# Tuning a nanobody against a VapC toxin

The target is a VapC family toxin from a type II toxin-antitoxin system in Candidatus Accumulibacter. The site is mostly helical, mixing nonpolar side chains with serines and acidic residues, and takes in a few loop positions.

Target sequence: MTTVLVDSCVIIDLLAAESDWYEWAMATISALSESRALAINQIIYAEIAAVYDTPADLELALAPFEFIRLSLPWEAAFLSGTAYRIYRQRGGHRRSPLPDFYIGAHAMTAGMALLTRDETRYRGYFPRLRLITPTTE

The binder is a 119-residue nanobody, numbered sequentially along its chain rather than by an antibody scheme.

Starting design: QVQLQESGGGLVQAGGSLRLSCAASGTLISKYNMGWYRQAPGKQREWVAGISINGKTYYADFVKGRFTISRDNAKNTVFLQMNSLKPEDTAVYYCNRPFASSFGGGMPWGKGTQVTVSS

Backbone model:
Amino acid sequence: MTTVLVDSCVIIDLLAAESDWYEWAMATISALSESRALAINQIIYAEIAAVYDTPADLELALAPFEFIRLSLPWEAAFLSGTAYRIYRQRGGHRRSPLPDFYIGAHAMTAGMALLTRDETRYRGYFPRLRLITPTTE
Amino acid sequence: QVQLQESGGGLVQAGGSLRLSCAASGTLISKYNMGWYRQAPGKQREWVAGISINGKTYYADFVKGRFTISRDNAKNTVFLQMNSLKPEDTAVYYCNRPFASSFGGGMPWGKGTQVTVSS
């Protein structure tokens, strides 16, 4: 019943021929899809889009996974800004919120688990967020 | 070195059936989700059906339970059973894995196999 938000790094691992994480990503996606809805949002889509020449090519690549497409809620956008403020307070120099803040905030506010390899970034800003990673059981 | 060879197409009357095969060499398809795609003249290639490494199957809405994908990992082959064929199913059919071309992740497309459904 619980929806899982799928981070772009996992999807890129599935789409690349030579990823050290391919087998883990594929096994995990396959297992989760049996009982859970898998979702992406516009931020995740934008990150994946960077490796495609046209929208048609990207849509062809994504079609087999049947991801649910969710819009980023305003509450998640606000929480992303809060994470950015904390990032700046910790000495961060980026001039705008990082994509991970939007992705983590969306999963957090919508009560979704987040499937990702990049657990360190998310735990630092969203410590209560449920993560599915290579190191979690 | 990776090659995909589709076969089994042909001319069939509406309502008929065909069974497509996709034999792979140079890689083990058991490592990948595999899929069937099709392209009609003047249209973009579109996904038709997929099968996961665990054997779960997925279908585009427009096939509506008429098509069945399967795989035989020992023969390194993917199949598409197509029943209740419609003229709208006329296309060249291809197999492949999901991939990002910028990362060189795809298998080279095969020549495909032509399916022609007459009314």

Initially, CDR1 meets target Y22 and M26, CDR2 reaches M26, S33 and E66, and the framework covers the stretch from L60 to E66. CDR3 runs along target L14 to A16, V51 and Y52. Every substitution below is in the binder. All structures, and all verdicts on whether binding rises, falls or holds, are computed rather than measured.

## Trial 1: Y58D+F99W+G105M

Against the starting design, Y58D+F99W+G105M likely loses on binding by a wide margin. In CDR2, Y58 had hydrogen-bonded to target S33 and rested against E66, so an aspartate there might meet a like charge. In CDR3, F99 had a backbone hydrogen bond to target Y52, while G105 only grazed L15 to A17. The variant cannot be placed reliably, and no single substitution can be blamed.

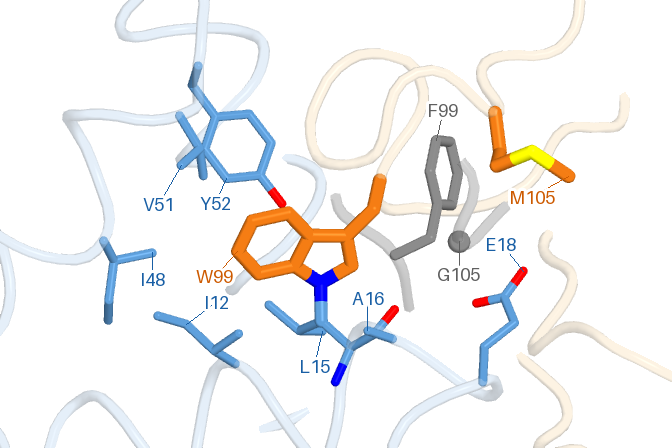
F99W and G105M near target L15, A16, V51 and Y52, with old side chains gray, new ones orange and target residues blue. Dashes in these pictures mark polar contacts in a single prediction; the text goes by what most predictions agree on, which may be fewer bonds.

## Trial 2: K56S+F103L

If K56S+F103L is introduced, binding is predicted to weaken. K56 in CDR2 had hydrogen-bonded to the backbone of target S33, and F103 in CDR3 had covered target I12, A16 and V51. Smaller side chains may fall short of these partners, but the new pose is too uncertain to tell.

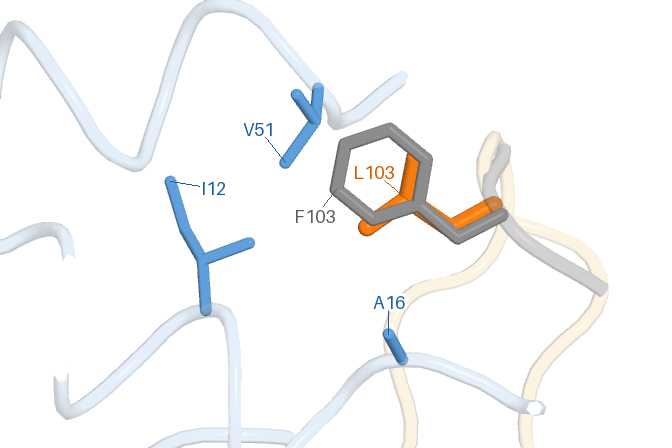
F103L beside target I12, A16 and V51.

## Trial 3: N54H

Applied to the running best, still the starting design, N54H is predicted to disfavor binding. This CDR2 asparagine only brushed target S30, and the histidine variant has no dependable pose, so the contacts leave the loss unexplained.

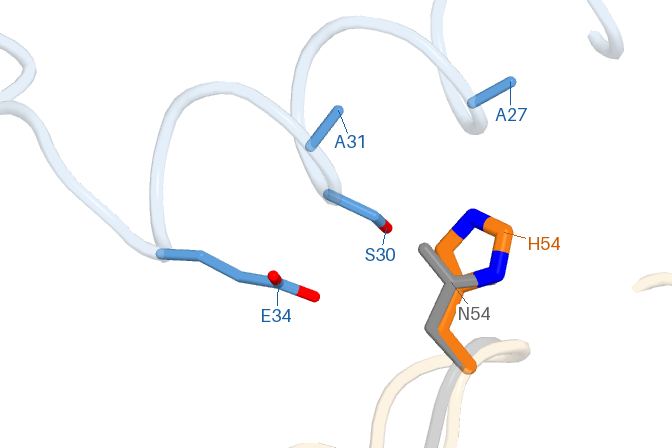
N54H, laid onto the earlier design's pose, near target A27, S30, A31 and E34.

## Trial 4: N33L

Against the running best, N33L likely wins on binding. In CDR1, N33 lay against target M26. Leucine keeps that contact and also reaches P64 and F65. These neighbors are all nonpolar, so a hydrocarbon side chain plausibly suits them better than an amide that needs hydrogen-bond partners. N33L is carried forward.

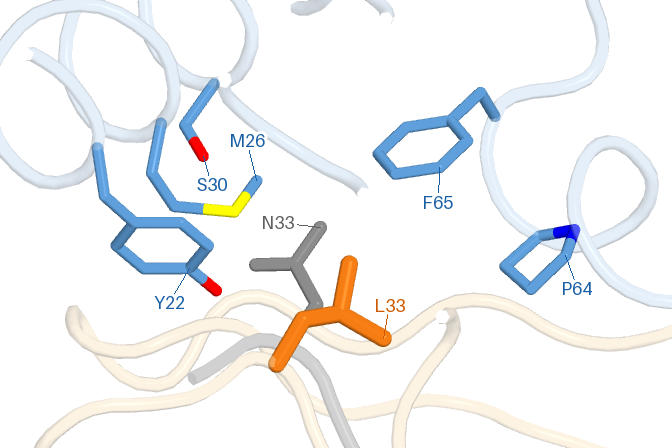
N33L among target M26, P64 and F65.

## Trial 5: A100L

With A100L introduced, binding is expected to stay about the same. In CDR3, A100 made a backbone-to-backbone hydrogen bond with target L15 and touched Y52. Leucine preserves this arrangement and adds packing against L15. That is apparently not enough here, and the running best keeps its alanine.

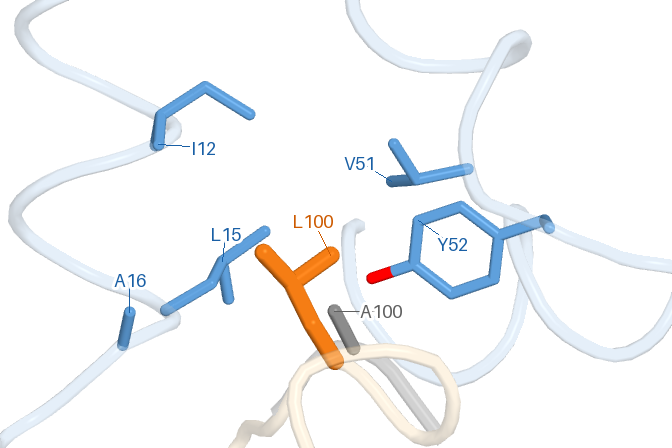
A100L near target L15, A16 and Y52.

## Trial 6: R97L

Applied to the running best, R97L disfavors binding in the prediction. R97 in CDR3 hydrogen-bonded to the backbone of target L14 and A16, whereas leucine finds no lasting contact. Arginine's long side chain can donate hydrogen bonds to backbone carbonyls. Leucine cannot, which probably explains the loss.

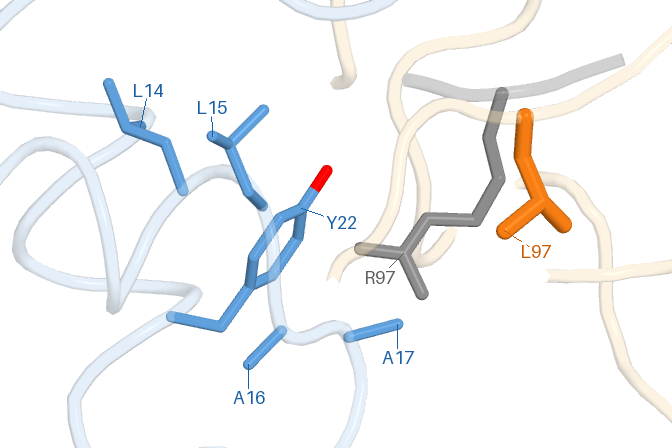
R97L beside target L14, L15 and A16.

## Trial 7: F99L+S102K+G106D

Against the running best, F99L+S102K+G106D likely ties on binding. Within CDR3, L99 retains the backbone bond to target Y52 and gains contact with A17. S102 had touched target V51 and hydrogen-bonded to its backbone. K102 also engages V51, bonding through its own backbone, and adds a salt bridge to target D53.

Unlike the glycine it replaces, D106 reaches target A17, but it brings negative charge close to E18. Attraction and repulsion may cancel. The set is not kept.

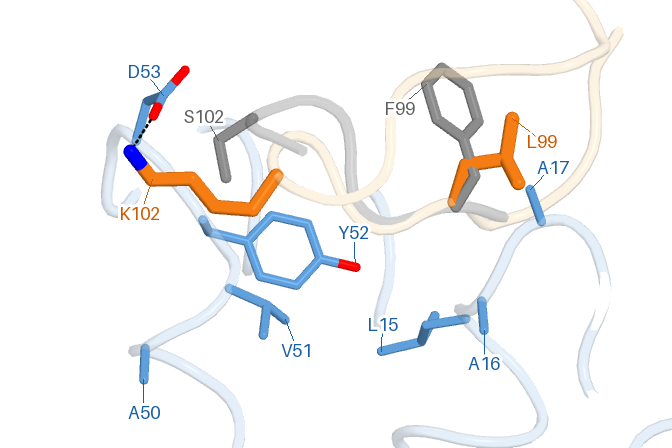
S102K and F99L near target A17, V51, Y52 and D53.

## Trial 8: F99I+S102N+G106L

If F99I+S102N+G106L is introduced, binding is predicted to weaken. I99 keeps the backbone bond to target Y52 and touches A17, while L106, like glycine, has no steady partner. N102 loses serine's hydrogen bond and only skims target V51. Elsewhere, binder R97 loses its bond to the target L14 backbone. The loop may sit less well overall, though the cause cannot be pinned on one substitution.

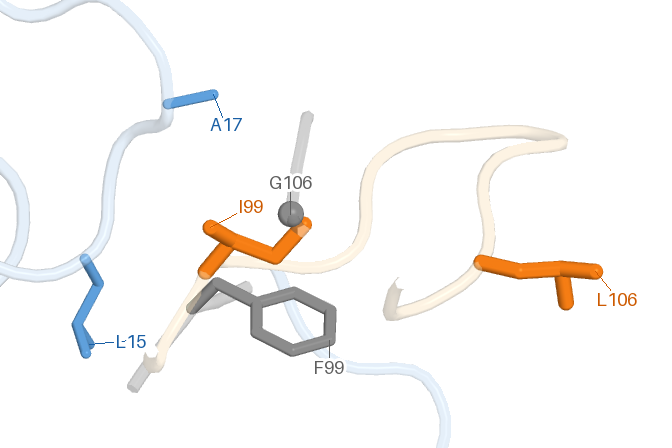
F99I and G106L near target L15 and A17.

## Trial 9: S102E

Applied to the running best, S102E is predicted to be binding-neutral. Glutamate stays against target V51 but gives up serine's hydrogen bond to its backbone. That bond therefore seems dispensable, and losing it is unlikely to explain trial 8 alone. S102 stays.

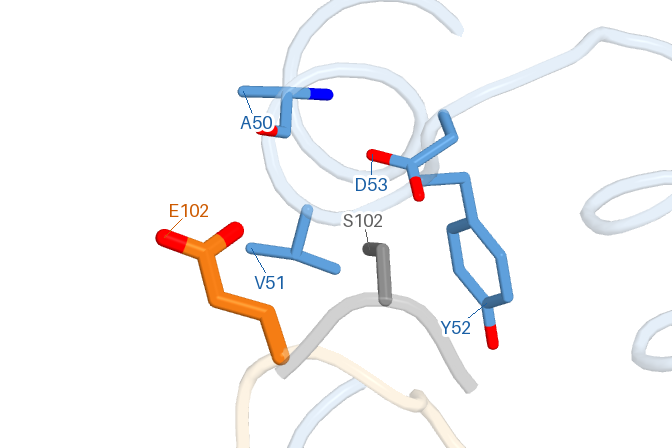
S102E beside target V51, Y52 and D53.

## Trial 10: Y58V+A100L+S101A

Against the running best, Y58V+A100L+S101A likely wins on binding by a large margin. By this stage, Y58 only grazed target S33 and P64, and the compact valine settles against P64 and E66. L100 keeps the backbone bond to target L15 and lies against L15, A16 and Y52. Next door, S101 had been only loosely near target Y52 and D57, while A101 rests on Y52.

Closer nonpolar packing is a plausible explanation. A100L alone tied in trial 5, so the gain seems to need at least one of its companions. All three are carried forward.

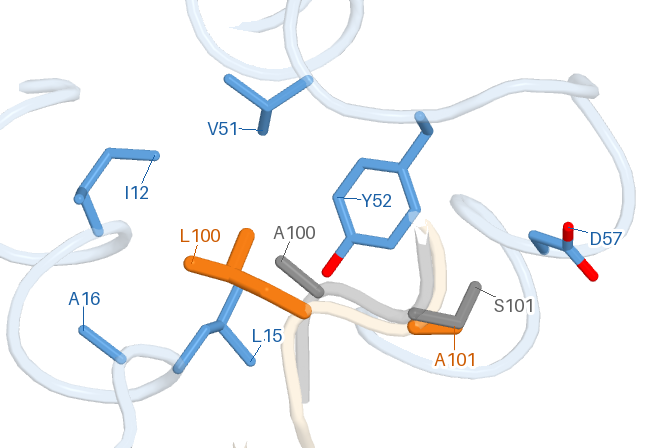
A100L and S101A near target L15, A16, Y52 and D57.

## Trial 11: S52F+G104S

With S52F+G104S introduced, binding is expected to improve. In CDR2, binder S52 hardly reached target S30, and phenylalanine now lies against it. Nearby, binder N54 gains packing and a hydrogen bond to the S30 backbone, and K56 gains a hydrogen bond to target S33. CDR3 gives up some packing with target A16, V51 and P64.

Position 104 has no steady target contact before or after. This points toward better seating of CDR2, although an indirect effect of S104 remains possible. Both substitutions join the running best.

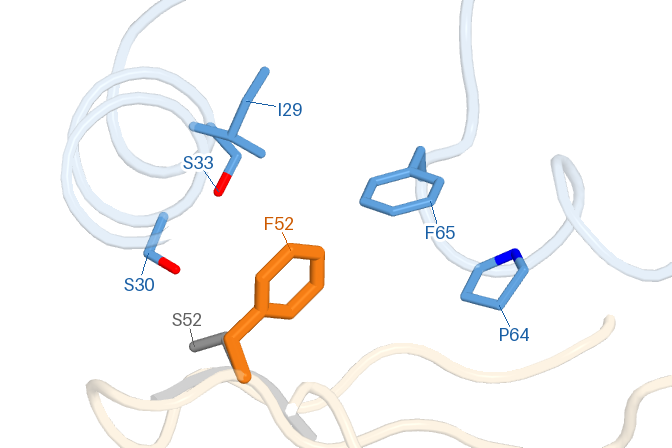
S52F near target I29, S30, S33, P64 and F65.

## Trial 12: F52I

Applied to the running best, F52I is predicted to disfavor binding. Isoleucine still touches target S30, but binder I53 loses contact with A27, and K56 loses packing and a hydrogen bond at S33. CDR3 recovers some packing, apparently too little to compensate. The aromatic ring may hold its CDR2 neighbors in place in a way that a smaller, branched side chain cannot.

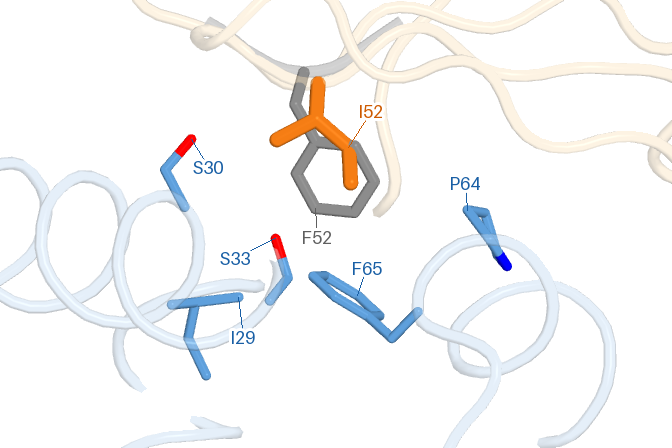
F52I near target I29, S30 and S33.

## Trial 13: F99S

Against the running best, F99S likely ties on binding. The hydrogen bond to target Y52 comes from the binder's backbone and survives removal of the ring, although binder F103 slips away from target E18. The side chain at 99 seems to contribute little. The running best keeps F99.

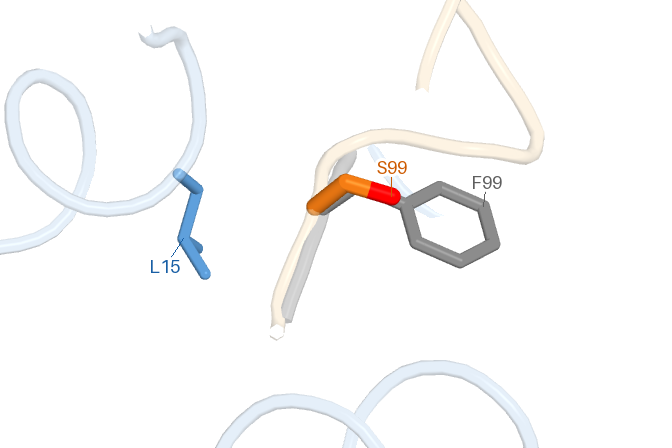
F99S beside target L15.

## Trial 14: K56D

If K56D is introduced, binding is predicted to weaken. Lysine lay against target S33 and hydrogen-bonded to its side chain and backbone. Aspartate loses all of this and sits near the likewise negative target E34. Binder I53 and N54 also lose their hold on target A27 and S30. Lost hydrogen bonds and charge repulsion probably combine to loosen CDR2.

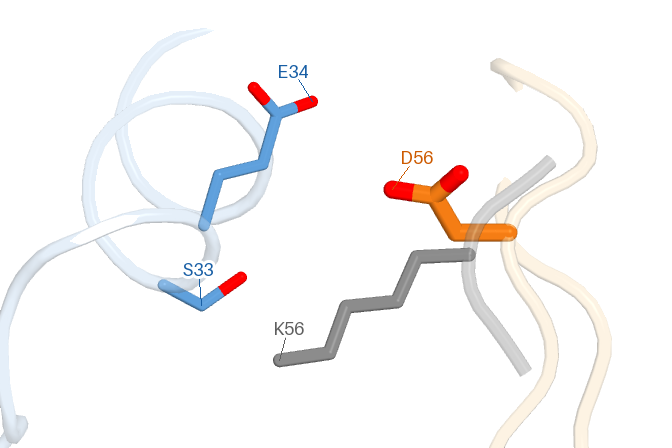
K56D beside target S33 and E34.

## Trial 15: F103R

Applied to the running best, F103R is expected to be binding-neutral. F103, which by now rests against target E18, gives way to an arginine that forms a salt bridge with it. Charged groups pay a price for shedding water, so the new pairing may be worth no more than the packing it replaces. F103 stays.

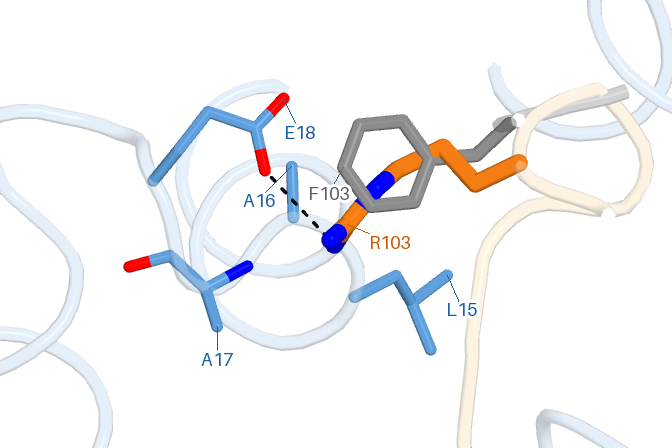
F103R near target A16, A17 and E18.

## Trial 16: Y32L+K56A+L100D

Against the running best, Y32L+K56A+L100D likely loses heavily on binding. In CDR1, L32 keeps tyrosine's contact with target Y22 but not with A17. A56 abandons target S33. D100 loses the backbone bond to target L15 and only grazes L15 and Y52, where leucine fitted closely.

A charge is probably unwelcome on that nonpolar patch. However, all three CDRs change at once and neighboring contacts shift, so the loss belongs to the set.

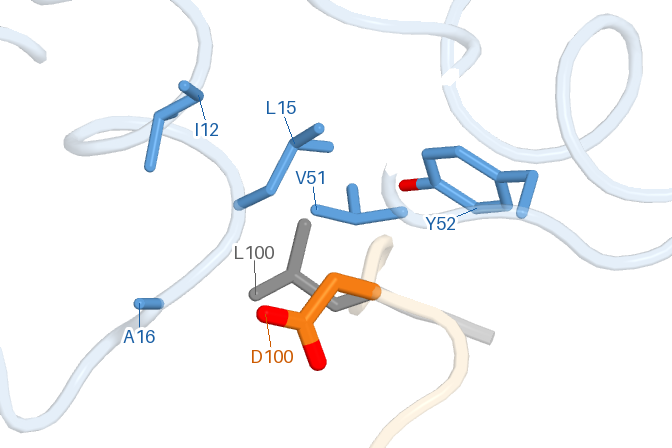
L100D among target L15, V51 and Y52.

## Trial 17: R97T+F99I

With R97T+F99I introduced, binding is predicted to weaken. R97, by now bonded to the backbone of target L15, becomes a threonine with no stable contact. I99 touches target A17 but loses the backbone bond to Y52, and binder A101 and F103 lose packing too. Trial 6 makes the missing arginine a likely cause, though isoleucine, also present in trial 8, may contribute.

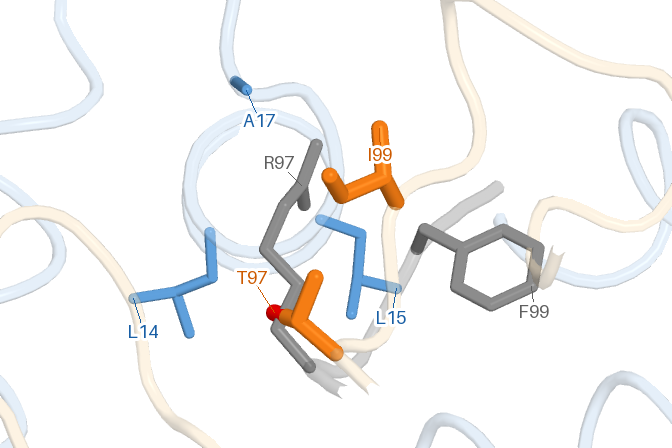
F99I and R97T near target L14, L15 and A17.

## Trial 18: F52V+F103N

Applied to the running best, F52V+F103N is predicted to disfavor binding. V52 only skims target M26 and S30, and N103 loses the contact with target E18. Binder I53 and N54 lose packing, as does framework R45 at target L60. The loosening of CDR2 echoes F52I, although the two substitutions are not separated here.

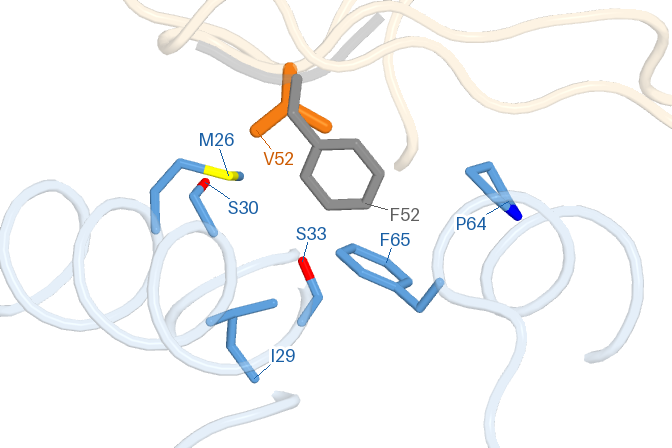
F52V near target M26, S30 and S33.

## The final design

The best design overall comes from trial 11 and carries N33L+S52F+Y58V+A100L+S101A+G104S. It is predicted to bind far better than the start, with a confidently modelled interface.

Final sequence: QVQLQESGGGLVQAGGSLRLSCAASGTLISKYLMGWYRQAPGKQREWVAGIFINGKTVYADFVKGRFTISRDNAKNTVFLQMNSLKPEDTAVYYCNRPFLASFSGGMPWGKGTQVTVSS

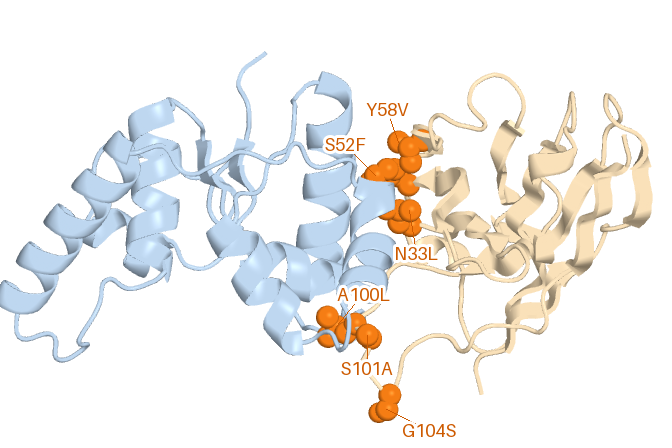
The whole final complex, with the target pale blue, the binder pale orange and side chains that differ from the start as orange spheres.

## What this target wants

The predictions favor nonpolar side chains on the target's nonpolar patches, most clearly binder L33 against M26, P64 and F65. Binder V58, L100 and A101 are favored as a group, with the last two resting on target Y52. Framework Y37, R45, W47 and W109 cover target L60 to P64, but were never varied.

Along the target helix bearing S30 and S33, the predictions favor an aromatic ring at binder position 52, with N54 and K56 supplying hydrogen bonds. In CDR3, they favor R97, a long donor that reaches the target backbone around L15, along with the backbone bonds from binder positions 99 and 100. Positions 99, 102 and 103 each tolerate a very different side chain, and neither new salt bridge came with a predicted gain.

The modelled results argue against replacing R97 with a short side chain, shrinking F52, putting histidine at 54, or placing an acid at 56 beside target E34. Aspartate at binder position 58 or 100 also looks risky, though each was tried only alongside other substitutions.